# Designing a minibinder against an Acinetobacter DUF551 protein

This site on a DUF551 domain-containing protein from Acinetobacter sets aromatic and aliphatic side chains beside loops rich in aspartate and glutamate. The chemical problem is to cover a greasy surface without stranding the neighbouring carboxylates away from water or a polar partner.

Target sequence: MDIKEVVKTAILRNSHEWGDEQAEAVLKAINEAGFLVVPAKAQAVPEWISVEDSLPKKNANVLLNVVARRRGKPFSCIGFYSVEPDDEPCFILDDNFTILKGVTHWMPLPDAPQEPAND

Starting binder, a helical design of 75 residues: SSRRERERRALEARIRNLLETFLGAYVRAAGVPVDEERADRLITRRVKLVRHVPEERIVGKAQKVARALFDALTA

All structures and binding effects here come from computational prediction, not from laboratory measurement. Each step mutates the reference, meaning the best design so far, and is compared with it.

## 1. L49→N

L49, in the binder's second helix, rests against target I92 and F97. With L49→N, the design is predicted to be a far poorer binder than the reference. No reliable binding pose emerges, plausibly because an amide is costly to bury among hydrophobic side chains.

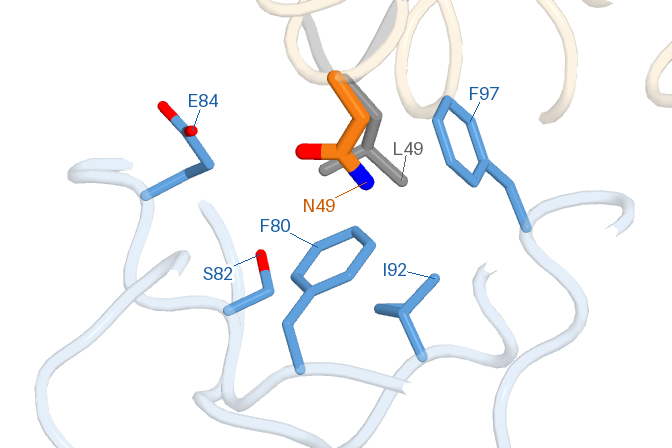
L49→N laid onto the earlier pose, with the old side chain gray, the new one orange, and target F80, S82, E84, I92 and F97 blue. Only one of the repeated predictions is pictured each time, with dashes for its possible hydrogen bonds; a bond that most other predictions lack is treated as absent in the text.

## 2. L49→A/K61→A

Binder L49 touches target I92 and F97. K61, in the third helix, forms a salt bridge with target D94, hydrogen-bonds to the D94 and D95 backbone, and leans on F97. On this prediction, the two alanines would make binding weaker. The pose becomes uncertain, and either truncation could be responsible.

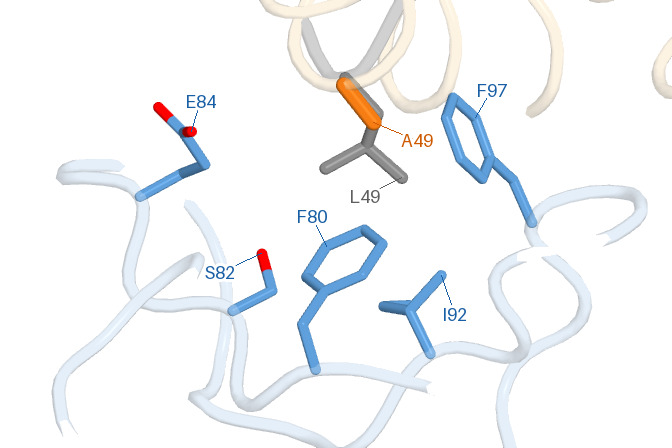
L49→A laid onto the earlier pose, near target F80, I92 and F97.

## 3. V50→F

V50, in the second helix, contacts target F97. Relative to the reference, V50→F is predicted to bind better, and it is carried forward. The phenylalanine has the same partner, which suggests that a larger aromatic surface covers F97 more fully.

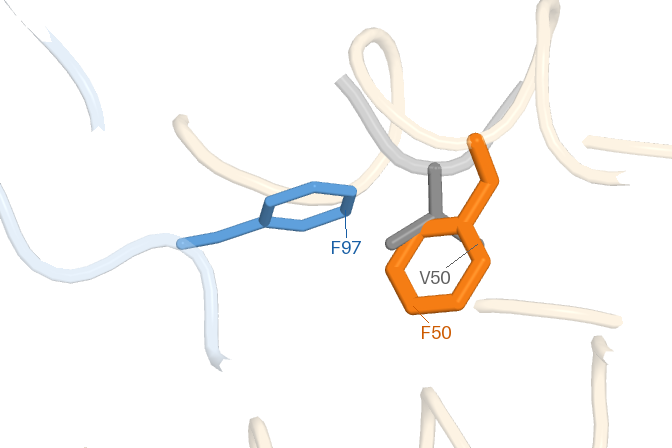
V50→F beside target F97.

## 4. R46→W

R46, also in the second helix, hydrogen-bonds to the backbone of target F97 and lies against I99. R46→W is expected to give a much poorer binder than the reference. The variant cannot be placed with confidence, perhaps because a rigid indole cannot reproduce arginine's reach to the backbone.

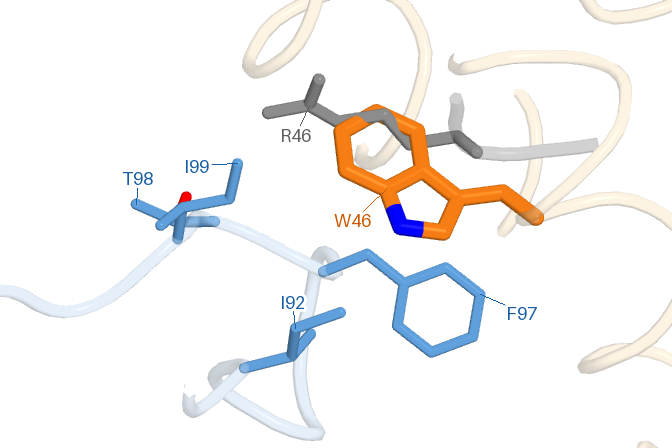
R46→W with target I92, F97, T98 and I99.

## 5. L49→F

In the current reference, binder L49 sits among target F80, I92 and F97. On this prediction, L49→F would leave binding about the same, so leucine stays. The ring keeps those partners and adds target S82, so the patch appears to accommodate extra bulk without rewarding it.

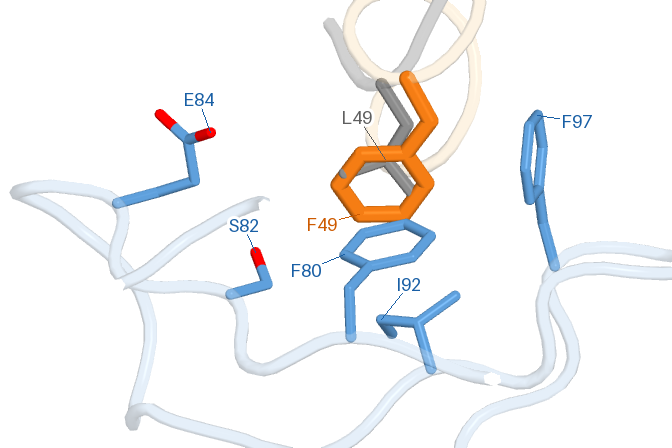
L49→F with target F80, S82, I92 and F97.

## 6. L49→I

The same leucine, against target F80, I92 and F97, becomes its isomer. Relative to the reference, L49→I is predicted to bind far worse. No dependable pose is found. Hydrophobicity alone seems insufficient: isoleucine branches next to the backbone, unlike leucine or phenylalanine, and may fit the patch or the helix less well.

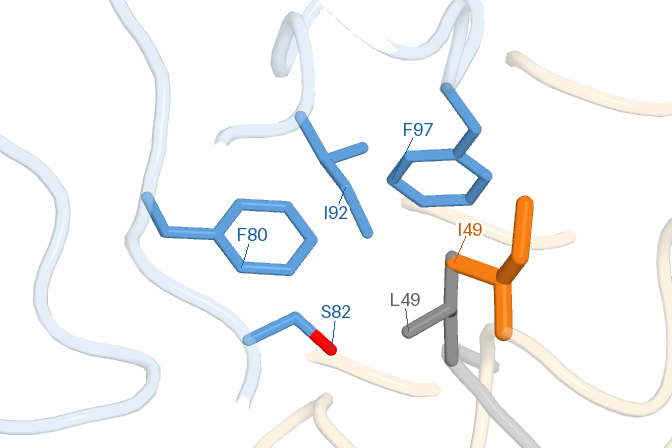
L49→I with target F80, S82, I92 and F97.

## 7. R45→K/K61→F

R45, in the second helix, lies against target D87 and pairs with its charge, while binder K61 engages target D94, D95 and F97. The double mutant is modelled as a far poorer binder than the reference. Its placement is unresolved. Phenylalanine cannot make lysine's polar bonds, but the share of each mutation is unknown.

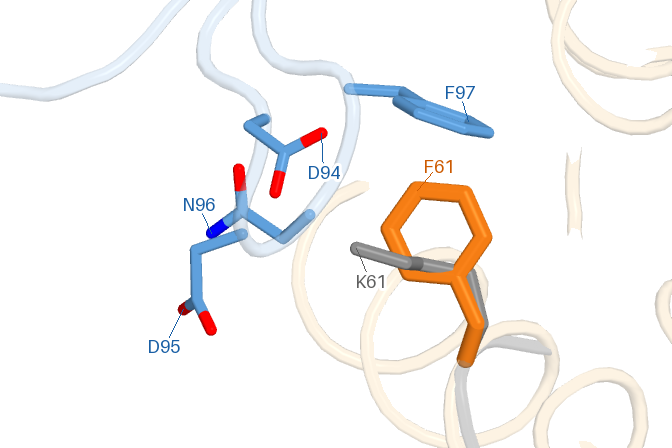
K61→F laid onto the earlier pose, near target D94, D95, N96 and F97.

## 8. R51→Y/A68→E

R51, in the second helix, forms a salt bridge with target E84, and A68, in the third, touches target N96. On this prediction, the pair of mutations would make binding much weaker. There is no trustworthy pose to inspect. Both make the binder more negative against an acidic site, so either could hurt.

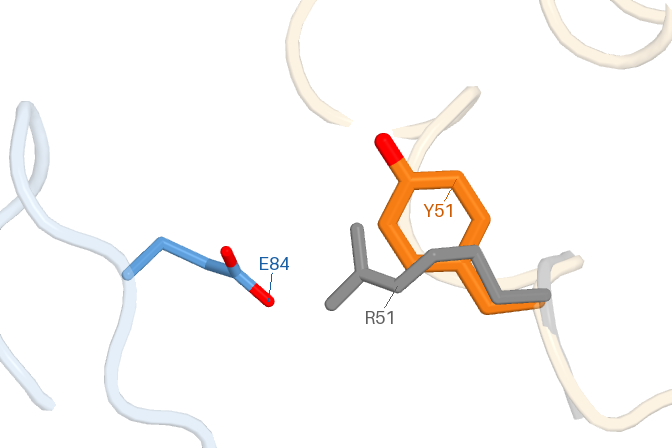
R51→Y laid onto the earlier pose, near target E84.

## 9. R45→F

Binder R45 contacts target D87 through packing and a salt bridge. Relative to the reference, R45→F is expected to bind better, and it is kept. The ring touches target E84, D87, C90, I92 and I99, and binder R46 now also rests on target F97. Covering this largely nonpolar patch is apparently worth more than the ion pair.

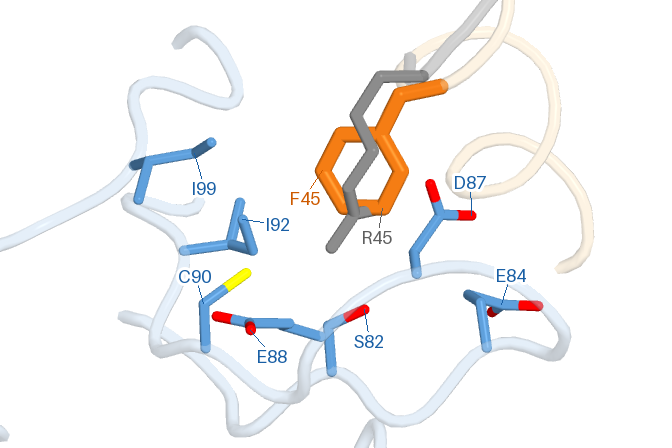
R45→F with target E84, D87, C90, I92 and I99.

## 10. R51→Y

Binder R51, the partner of target E84, now changes alone. R51→Y is predicted to make a far poorer binder than the reference. The tyrosine finds no lasting contact, and binder R46 loses its packing against target F97. The missing salt bridge is the simplest explanation.

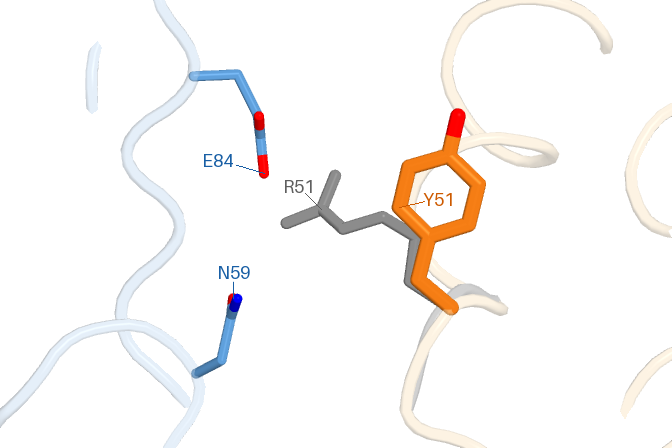
R51→Y with target N59 and E84.

## 11. F50→Y/K61→R

Binder F50 and K61 both lie against target F97, and K61 also bonds to the side chain and backbone of target D94. On this prediction, the two mutations would weaken binding greatly. The complex has no settled arrangement. Both changes are conservative, suggesting a tight constraint on at least one position, though which is unclear.

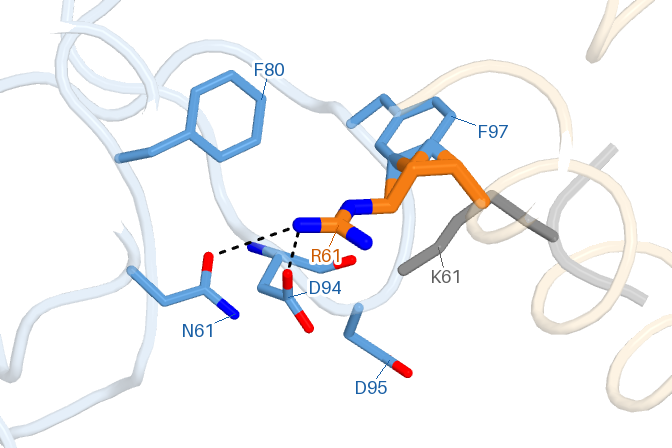
K61→R with target N61, F80, D94, D95 and F97.

## 12. R51→I

Isoleucine replaces the arginine that pairs with target E84. Relative to the reference, R51→I is computed to bind far worse. No convincing pose results. With aromatic and aliphatic replacements both faring badly, the position appears to need arginine's charge or reach.

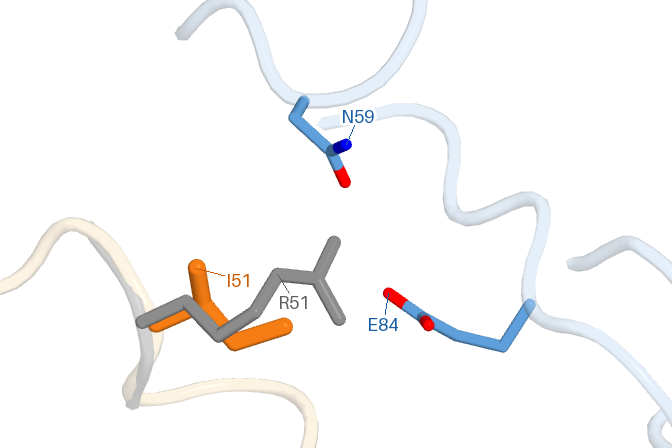
R51→I laid onto the earlier pose, near target N59 and E84.

## 13. R46→N

Binder R46 hydrogen-bonds to the target's F97 backbone and lies along F97 and I99. With R46→N, the design is expected to be a much poorer binder than the reference. Its position on the target is uncertain. Asparagine can donate a hydrogen bond but may be too short to deliver it here.

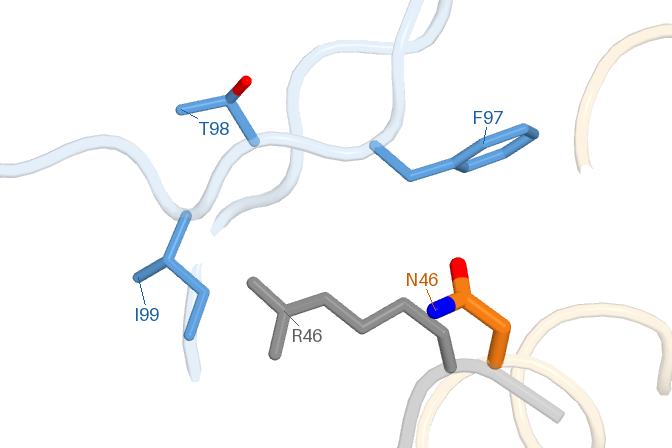
R46→N with target F97, T98 and I99.

## 14. H52→Y

H52, at the end of the second helix, touches target N59. On this prediction, H52→Y would make little difference to binding, and histidine stays. Tyrosine keeps the contact and adds a hydrogen bond to N59, while binder K48 loses its packing against target E84. The gain and loss may cancel.

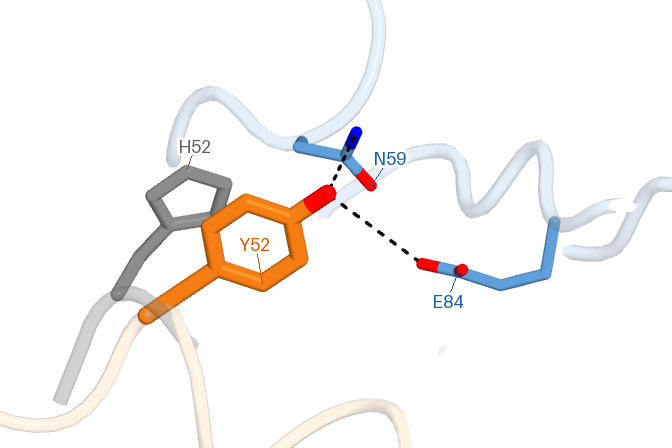
H52→Y with target N59 and E84.

## 15. K48→N/L49→F

K48, in the second helix, rests on target E84 and forms a salt bridge with D87, while binder L49 meets target F80, I92 and F97. Relative to the reference, the double mutant is predicted to bind far worse. It has no reliable pose. Step 5 casts suspicion on the loss of lysine, but F49 could also crowd the binder's F45, which is absent in that step.

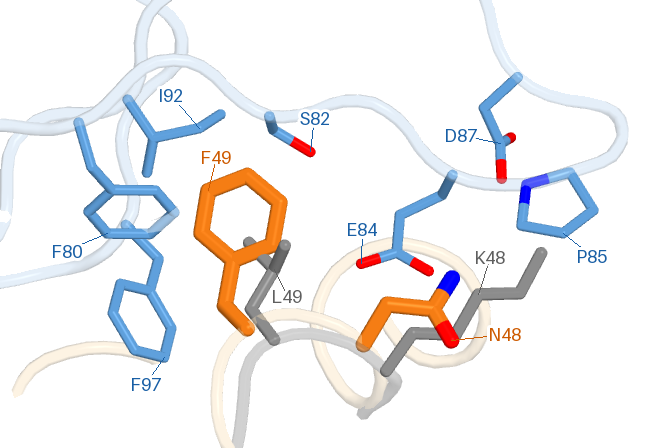
K48→N/L49→F laid onto the earlier pose, near target F80, E84, D87, I92 and F97.

## 16. R46→M

Methionine replaces the arginine that contacts target I99 and F97, including the latter's backbone. As modelled, R46→M yields a far poorer binder than the reference. The binding mode is left undefined. Methionine is long and flexible but has no side-chain donor, so together with steps 4 and 13 this suggests a need for both reach and hydrogen bonding.

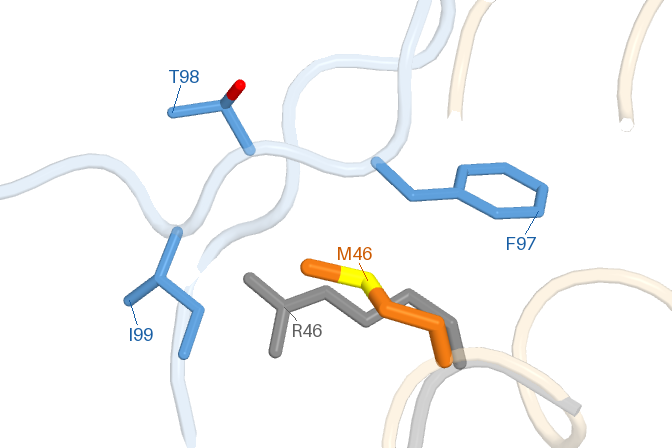
R46→M laid onto the earlier pose, near target F97, T98 and I99.

## 17. Q63→E/A75→Q

Neither Q63, in the third helix, nor A75, at the binder's C-terminus, has a persistent contact with the target. On this prediction, the pair would make binding stronger, and both mutations are carried forward. The new residues also lack stable target partners, so contacts do not explain the gain, and neither mutation can be credited alone.

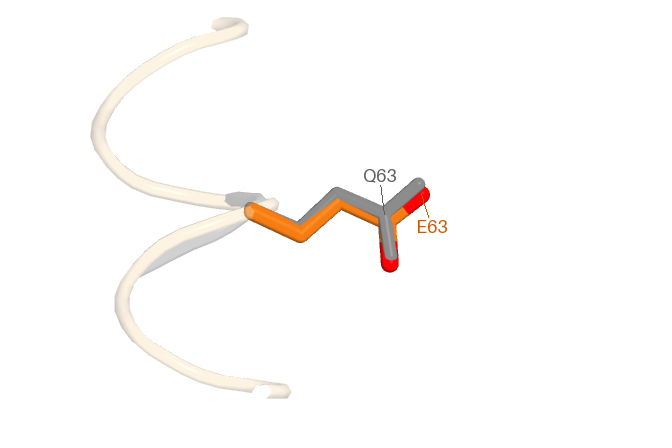
Q63→E, with no target residue close enough to draw.

## 18. E56→H

E56, early in the third helix, has no consistent partner on the target. Relative to the reference, E56→H is expected to bind about the same, so glutamate stays. Histidine finds no partner either, which fits a position away from the interface.

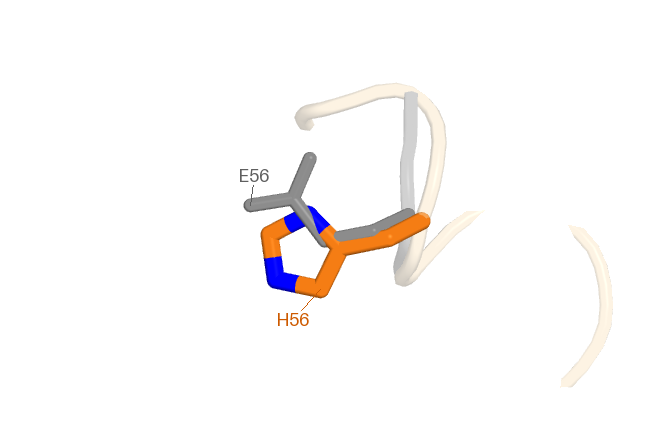
E56→H, with no target residue close enough to draw.

## The final design

The best design is the reference from step 17, carrying R45→F/V50→F/Q63→E/A75→Q. It is predicted to bind far better than the start, with a confidently modelled interface.

Final sequence: SSRRERERRALEARIRNLLETFLGAYVRAAGVPVDEERADRLITFRVKLFRHVPEERIVGKAEKVARALFDALTQ

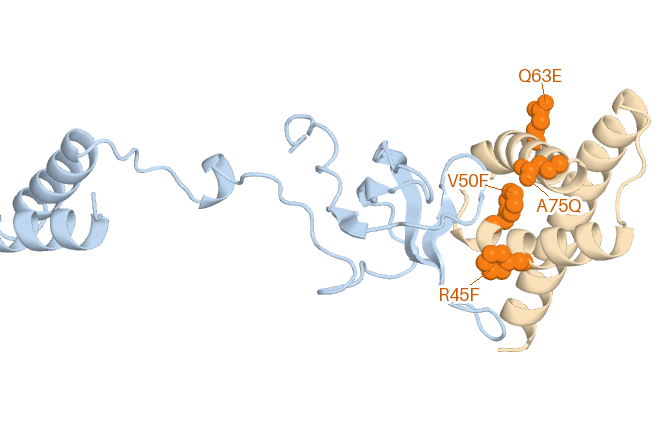
The whole final complex, with the target pale blue, the binder pale orange, and side chains that differ from the start as orange spheres.

## What this target wants from a binder

The predictions favor a hydrophobic centre on the binder's second helix. Phenylalanine at 45 covers target C90, I92 and I99, and phenylalanine at 50 lies against target F97. Leucine at 49 fits among target F80, I92 and F97, with phenylalanine comparable in the one setting where it is tried alone.

Around that centre, they favor long basic side chains: arginine at 46 for the target's F97 backbone and arginine at 51 for target E84. Binder K48 and K61 pair with target D87 and D94 and look worth keeping, although they change only in double mutants. Binder V53, K64, V65 and A68 cover the target's D95–F97 loop, but their individual preferences are untested.

The predictions disfavor asparagine or isoleucine at 49 and every uncharged replacement tried at 46 and 51. Trading away a salt bridge is favored only at 45, where the replacement finds a nonpolar patch to cover.